# Tuning a nanobody against a Sphingomonas protein

Our starting design is a 121-residue nanobody, modelled with all three CDR loops against a TonB C-terminal domain-containing protein from Sphingomonas. Every structure and outcome here is a computed prediction, with no experiment behind it.

The target, possibly one domain of a longer protein: MIALLLAPLAAAGMTAPAPPSTSVGLHQWRQLAGKRLRADKVVEDSRCPMNARCVWAGRTTVKVTLRDGARSRTANVTLGEAIPFAGGRLALVSVSPERMAGAQPRRPAPYRFTFQFRRD

The starting nanobody: EVQLVESGGGLVQAGGFLRLSCELRGSTIIGYIIAWFRQAPGKEREFVAGMNVFPEYAEFVKGRFTISRDNAKSTVYLQMSSLKPEDTAIYFCARSDVNGDSTNPADYDYWGRGTQVTVSS

Backbone model:
């Protein structure tokens, strides 16, 4: 009597793929998970400068235009948070450059915003 | 200076549970990836779970561990359940300043000292 040994499917040792993400500058369009995103303006950037001590971490909020096919809307997205959008959630996961206290260059580095999208 | 302080490790029987904590001192966790790695004797350090806004898990721990964060306390948690002897390792907390997700230890800039987890049969 020959026993049928079912070999387990070996995972290739790979982790699940990261959620789709993109980096966008102010007034630029980028695609993210088949949707379009533009960072319209910085509503607030009160982050604690990396060379200072603050009583709270601060906040960064960016107004965005979001398109899903023919539908378009604006929304505010705060760093470290997500909003519902197009059958999922859109998150603002990082903002560069970091803030610095003290003398500032005449032409500071332009903002870049990293967003991620996760389907429900 | 940024310091990562792990706690919650210990000895537990198979099938049991533990909750690991990682407190960041001297920094916020907002806007960064905070991740757990583990290293068993004779093995390479391997990614377990990480989180900025959305959690990510290594395939081998998916469904048994939950990563979460408390931004006000600058703390990240790893809730471990259904523990197995092969989960025995030193667990490290780490922070990456690199945008996006990463499972590569070389992309992490700050590391805790680690906390031992031992799962007996």
């Amino acid at each position: 009597m020959i026993a049928l040994l079912l070999a387990p499917l070996a995972a290739a040792g790979m982790t699940a793929p990261a959620p789709p993400s993109t980096s966008v500058g102010l007034h630029q369009w980028r695609q993210l998970a088949g949707k379009r995103l533009r960072a319209d303006k910085v509503v607030e950037d009160s982050r604690c400068p990396m060379n200072a001590r603050c009583v709270w971490a601060g906040r960064t909020t960016v107004k965005v235009t979001l398109r899903d096919g023919a539908r378009s809307r604006t929304a505010n997205v705060t760093l470290g948070e997500a909003i519902p959008f197009a059958g999922g959630r859109l998150a603002l996961v990082s903002v560069s450059p970091e803030r610095m206290a003290g003398a500032q260059p005449r032409r500071p580095a332009p903002y870049r915003f990293t967003f991620q999208f996760r389907r429900d | 200076e940024v310091q990562l302080v792990e706690s919650g490790g210990g000895l537990v029987q198979a099938g049991g549970f533990l909750r690991l904590s990682c407190e960041l001192r001297g920094s916020t966790i907002i806007g960064y990836i905070i991740a757990w790695f583990r290293q068993a004797p004779g093995k390479e350090r391997e990614f377990v779970a990480g989180m900025n806004v959305f959690p990510e898990y290594a395939e081998f721990v998916k469904g048994r561990f939950t990563i979460s964060r408390d931004n006000a306390k600058s703390t990240v948690y790893l809730q471990m359940s259904s523990l197995k002897p092969e989960d025995t390792a030193i667990y490290f907390c780490a922070r990456s300043d690199v945008n996006g997700d990463s499972t590569n230890p070389a992309d992490y800039d700050y590391w805790g000292r680690g906390t031992q987890v031992t799962v007996s049969s």

Numbering runs sequentially along each chain, without an antibody scheme. In CDR1, T28 and I30 rest on the target's loop residues A57 and L79, and Y32 hydrogen-bonds to its E98. CDR2 lies across the target's strands: N52 hydrogen-bonds to the backbone of its V93, V53 and F54 pack alongside, and P55 and E56 engage its R118. In CDR3, N99 hydrogen-bonds to the target's S94, while D101 and T103 lean on its A18 and T15.

Every change is made in the nanobody, and each mutant is built on the running best and compared with it.

Mutant 1. Y32R+S96A replaces the hydrogen-bond partner of the target's E98 and a CDR3 serine with no steady target contact. Predicted affinity turns out higher, making this the running best. R32 forms a salt bridge with E98, while A96 stays out of contact. The charge pair is the likelier contributor, and may outweigh the loss of the hydrogen bonds from binder P55 and N99.

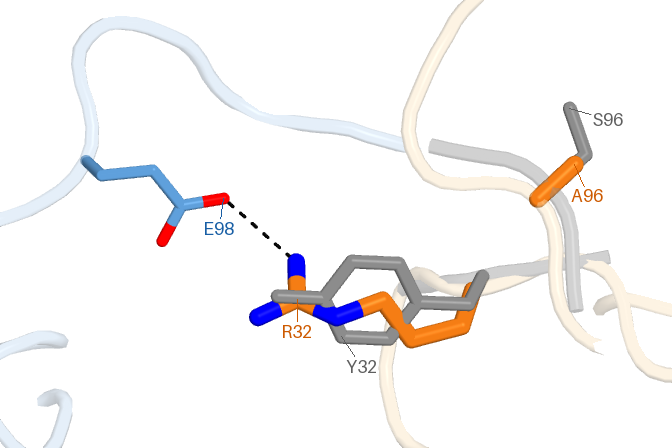
Y32R+S96A with the target's E98, showing old side chains in gray, new ones in orange and target residues in blue. Dashes in these pictures mark polar contacts in a single prediction; the text counts only contacts that most of the models share.

Mutant 2. R32Y+F54G undoes that salt bridge and strips the ring that packs on the target's P19, A82, R89, A91, Q116, F117 and R118. The modelled complex seems far more loosely bound, and no reliable pose emerges. Since the starting design docks with Y32, suspicion falls on the gap left by glycine.

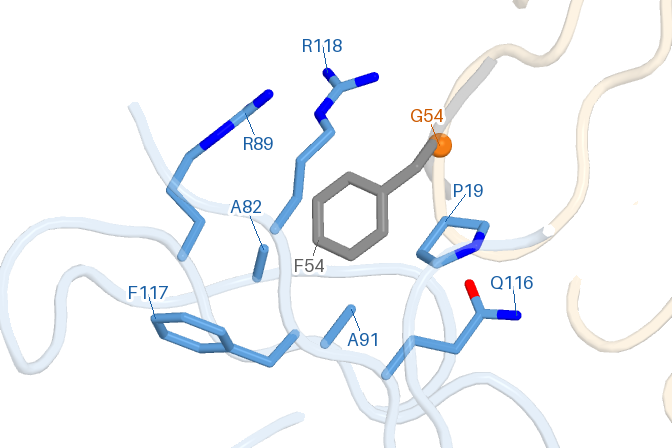
F54G laid onto the earlier design's pose, with the target's P19, A82, R89, A91 and Q116 to R118.

Mutant 3. F54W+P55E enlarges the same ring and replaces a proline that only brushes the target's R118. Predicted binding deteriorates sharply. W54 gains a hydrogen bond to the target's Q116 but loses its P19, A82 and F117, and binder N52 stops packing on target V93. E55 hardly reaches R118. The larger ring, the loss of proline's stiffness, or both may unseat CDR2.

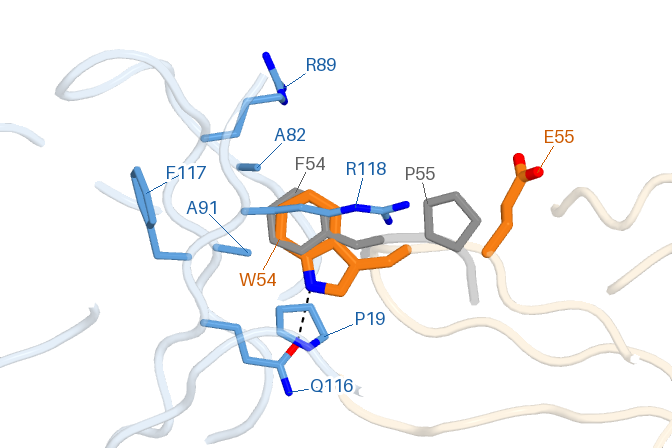
F54W+P55E beside the target's P19, A82, R89, A91 and Q116 to R118.

Mutant 4. I30F+T103N changes the residue resting on the target's L79 and one grazing its M14. Incorporating the pair is predicted to leave affinity about the same, so mutant 1 stays the running best. F30 spreads over the target's A57, L79 and G80, N103 hydrogen-bonds to its T15, and new hydrogen bonds involving backbone atoms appear elsewhere. However, R32 loses its salt bridge, which may cancel the gains.

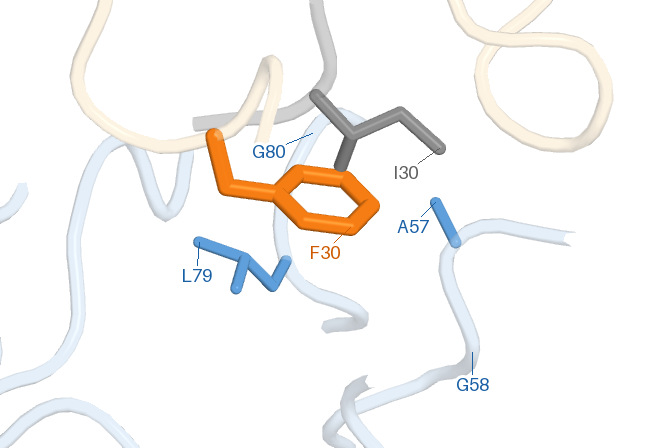
I30F with the target's A57, G58, L79 and G80.

Mutant 5. V53A+P55G trims the valine packed on the target's G80, A91 and V93, and the proline near its R118. The model expects greatly diminished binding and cannot place the nanobody with confidence. Alanine offers less hydrophobic surface and glycine frees the backbone, so either could unsettle F54 between them.

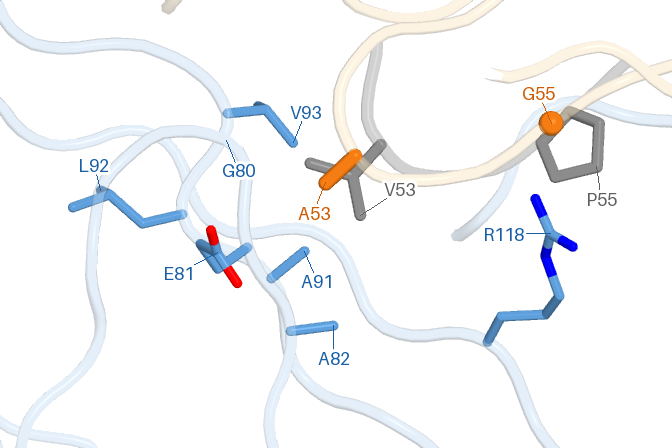
V53A+P55G with the target's G80 to A82, A91 to V93 and R118.

Mutant 6. I34T+N104S alters a CDR1 and a CDR3 residue, neither in steady contact with the target. The prediction is that this leaves binding essentially unchanged, and the pair is not kept. The new side chains also stay clear of the target, probably explaining the indifference.

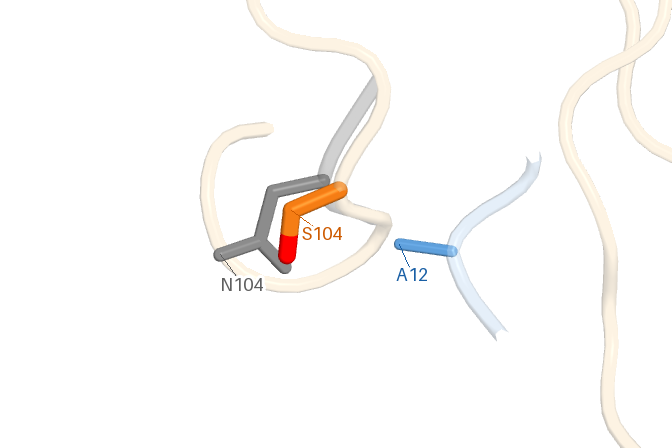
N104S with the target's A12.

Mutant 7. F54V+N99D swaps the ring lying among the target's strand residues and an asparagine skimming its S94 and T114. Computed affinity turns out far lower, with no trustworthy pose. Valine is hydrophobic but probably too short to span the ring's patch, though the new charge at 99 could also contribute.

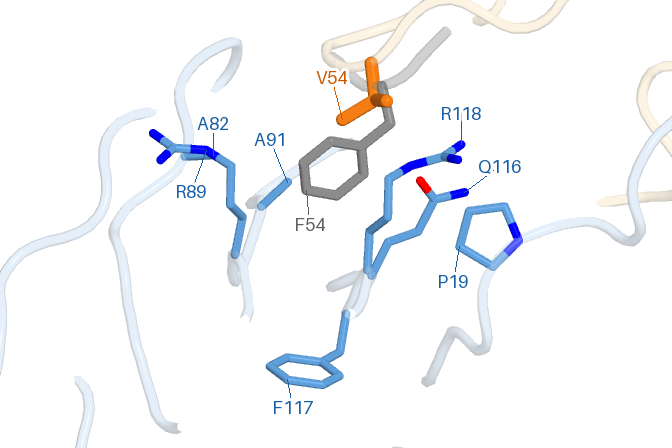
F54V against the target's P19, A82, R89, A91 and Q116 to R118.

Mutant 8. I30Q+R32H+P55E changes the residues that meet the target's L79, E98 and, lightly, R118. The predicted complex seems more loosely bound. E55 now makes a salt bridge and a backbone hydrogen bond with R118, and binder V98 packs on the target's V93 and S94. But Q30 only skims L79, and H32, shorter than arginine and mostly uncharged, loses E98. The CDR1 losses appear to outweigh the gains.

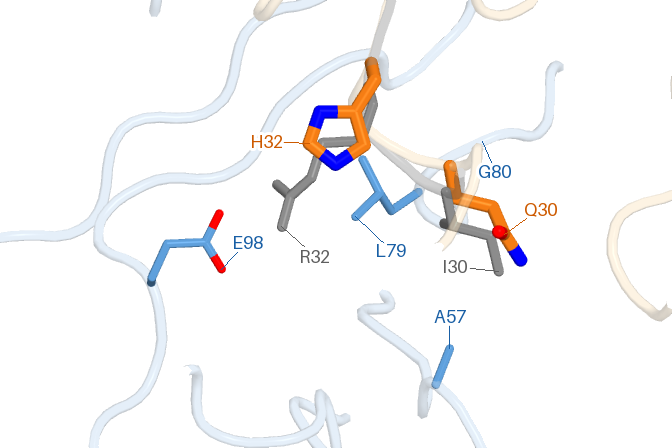
I30Q+R32H with the target's A57, L79, G80 and E98.

Mutant 9. G31S+F54S+E56Q involves a glycine close to the target's L79, V93 and S94, the CDR2 ring, and a glutamate brushing the target's A18. Modelled binding deteriorates badly, and the pose becomes uncertain. Small, polar serine seems a poor substitute for a broad nonpolar ring, although the other changes may share the blame.

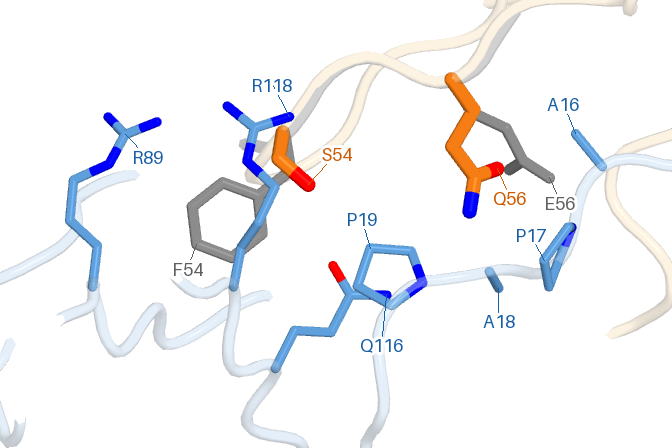
F54S+E56Q laid onto the earlier design's pose, with the target's A16 to P19, R89, Q116 and R118.

Mutant 10. F54A+Y57G removes two CDR2 rings, one packed on the target's strands and the other just reaching its A16. Incorporating these is expected to reduce affinity severely, and no convincing pose is found. F54 has much more contact to lose, so it is the likelier cause.

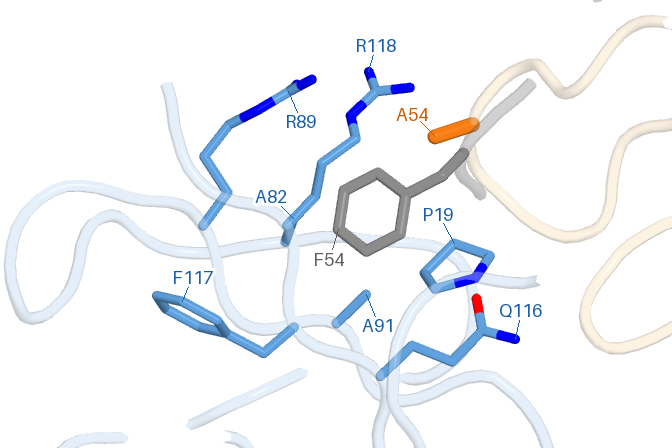
F54A laid onto the earlier design's pose, with the target's P19, A82, R89, A91 and Q116 to R118.

Mutant 11. G31T+F54Y adds a branched side chain near the target's L79 and V93, and a hydroxyl to the ring beside its A91. The model expects much diminished binding and settles on no dependable pose. The hydroxyl may not fit, or threonine may crowd a spot suited to glycine; this pair cannot separate the two.

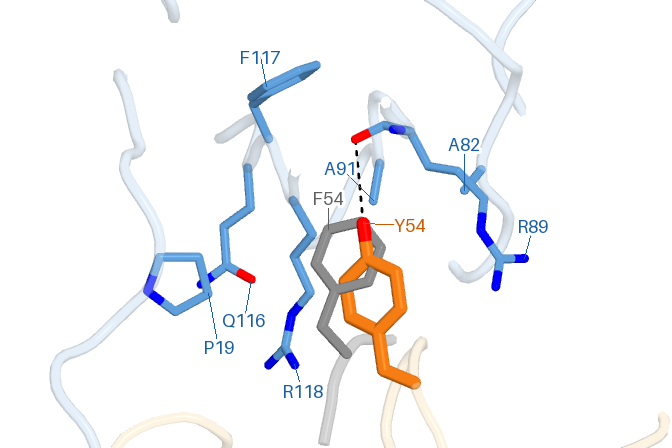
F54Y with the target's P19, A82, R89, A91 and Q116 to R118.

Mutant 12. I33L+E56L+G100V changes two residues without steady target contacts and, at 56, the glutamate brushing the target's A18. The model's verdict is that this strengthens binding, and all three changes enter the running best. L56 packs on A18, a natural nonpolar pairing. V100 grazes the target's S21 and T114, and L33 stays out of contact. Binder D101 now packs on A18 and hydrogen-bonds to target Q116, so the benefit may be partly indirect.

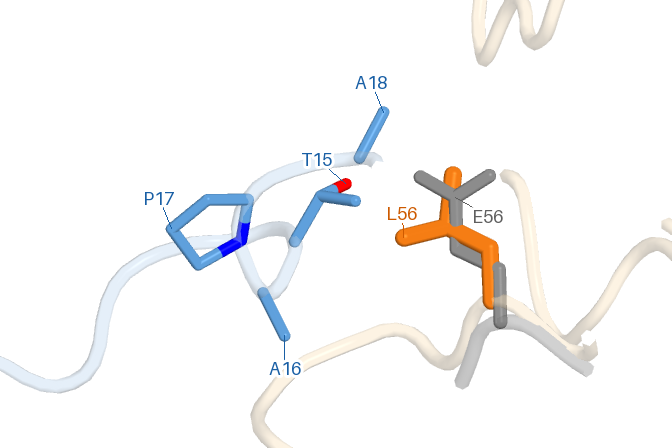
E56L beside the target's T15, A16, P17 and A18.

Mutant 13. D97T+N99P replaces a CDR3 aspartate with no steady target contact and an asparagine that, in mutant 12, packs on and hydrogen-bonds to the target's S94. Predicted affinity turns out higher, giving a new running best. P99 gives up the hydrogen bond but packs on both S94 and T114, and binder V100 settles onto target Q116. Proline may hold the loop in a helpful shape, though T97, still out of contact, could contribute.

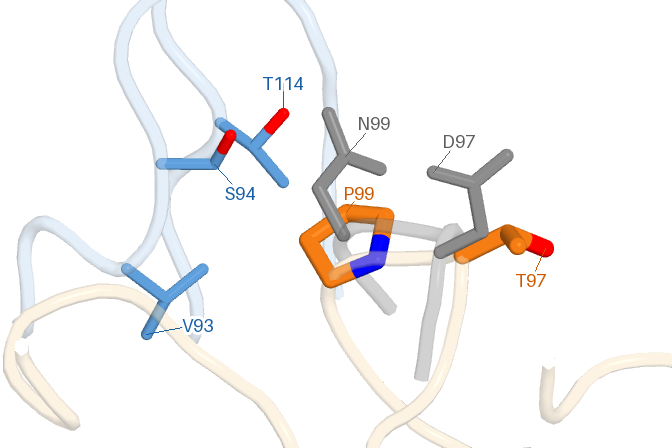
N99P and D97T with the target's V93, S94 and T114.

Mutant 14. A96S+T97S puts serines at two CDR3 positions that make no steady target contact. The modelled complex seems about as tightly bound, and the running best stands. Neither serine engages the target, and binder V100 loses its packing on target V93 at no evident cost. The return to S96 also suggests that R32 mattered more in mutant 1.

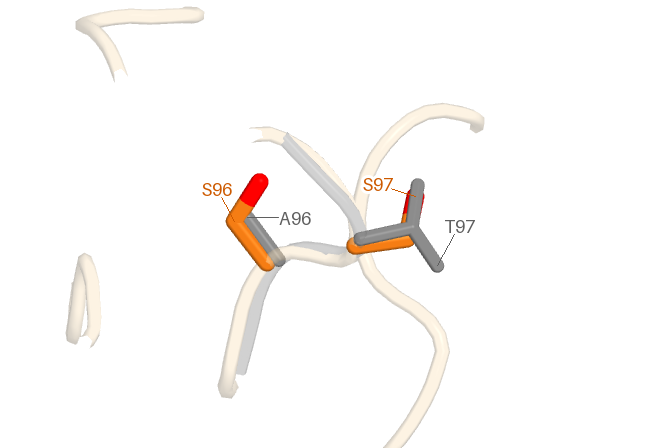
A96S+T97S, with no target residue close enough to draw.

Mutant 15. I30D+G31Y+R32T rewrites the CDR1 stretch that packs on the target's L79, brushes its V93 and pairs with its E98. Predicted binding deteriorates steeply. D30 shifts to the target's A57, while Y31 packs on its A57 and L79 and hydrogen-bonds to the backbone of its G58. T32 makes no steady contact, and binder P99 comes off target T114. The tyrosine's contacts apparently cannot make up for these losses.

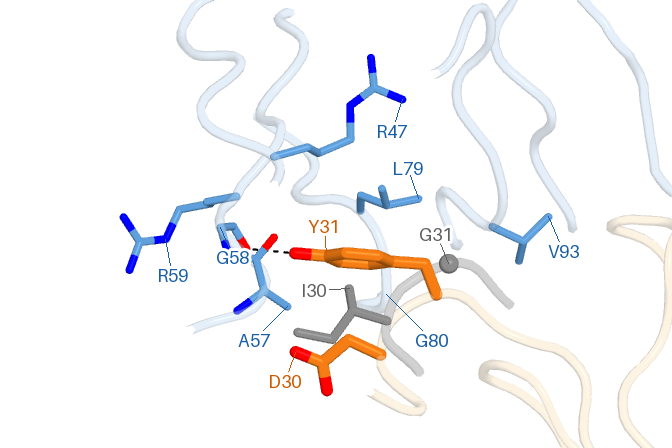
G31Y and I30D with the target's R47, A57 to R59, L79, G80 and V93.

Mutant 16. I30R+V53I+F54L changes three hydrophobic contacts: on the target's L79, on its G80, A91 and V93, and across the patch reaching its R118. Incorporating them is predicted to reduce affinity drastically, leaving no reliable pose. Leucine lacks a flat aromatic face, isoleucine may crowd its site, and arginine brings charge to a nonpolar contact. Any of these could be responsible.

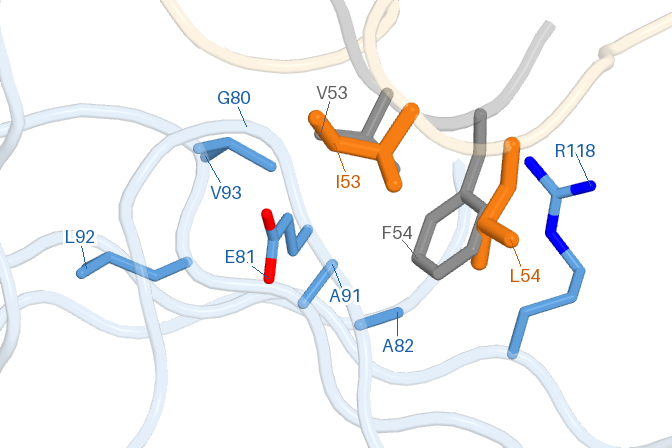
F54L and V53I with the target's G80 to A82, A91 to V93 and R118.

Mutant 17. F54W+V100T+D101G alters the CDR2 ring, the valine on the target's V93 and Q116, and the aspartate that packs on its A18 and hydrogen-bonds to Q116. The model expects diminished binding, so the running best is unchanged. This time W54 keeps all of the phenylalanine's partners and adds target P19, and T100 keeps the valine's. G101 loses the hydrogen bond and nearly lets go of A18. That is the most visible loss, though both tryptophan mutants fare worse, so the ring may also carry a cost.

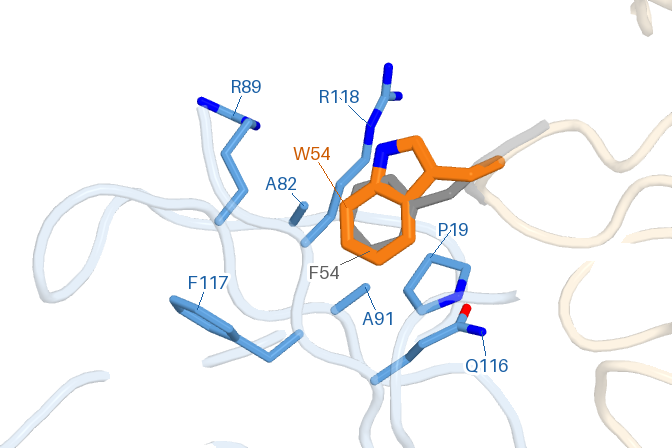
F54W with the target's P19, A82, R89, A91 and Q116 to R118.

The best design overall is mutant 13, which carries Y32R+I33L+E56L+S96A+D97T+N99P+G100V. It is predicted to bind far better than the start, with a confidently modelled interface.

Its sequence: EVQLVESGGGLVQAGGFLRLSCELRGSTIIGRLIAWFRQAPGKEREFVAGMNVFPLYAEFVKGRFTISRDNAKSTVYLQMSSLKPEDTAIYFCARATVPVDSTNPADYDYWGRGTQVTVSS

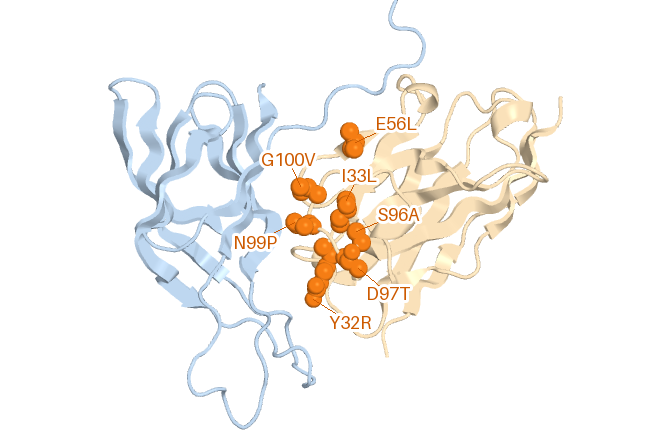
The whole final complex, with the target in pale blue, the binder in pale orange and side chains that differ from the start as orange spheres.

So what does this target want? Above all, the predictions favor phenylalanine at binder position 54, lying on the target's A82, A91 and F117 and alongside its R89, Q116 and R118. Every mutant that replaces it fares worse, although none changes it alone. Beside it, the favored designs keep N52 bonded to the backbone of target V93, a compact hydrophobic V53, and proline at 55.

In CDR1, the predictions favor a hydrophobic residue at 30 for the target's L79, glycine at 31, and arginine at 32 to reach its E98. They also favor leucine at 56 against the target's A18. In CDR3, they favor P99 and V100 packed on the target's strands, with D101 hydrogen-bonded to its Q116. Binder positions 34, 96 and 104 seem tolerant of the modest swaps tried.

The predictions argue against small or non-aromatic residues at 54, polar or charged ones at 30, and trading established contacts for new ones. Several mutants gain a hydrogen bond or salt bridge and are still predicted to bind no better.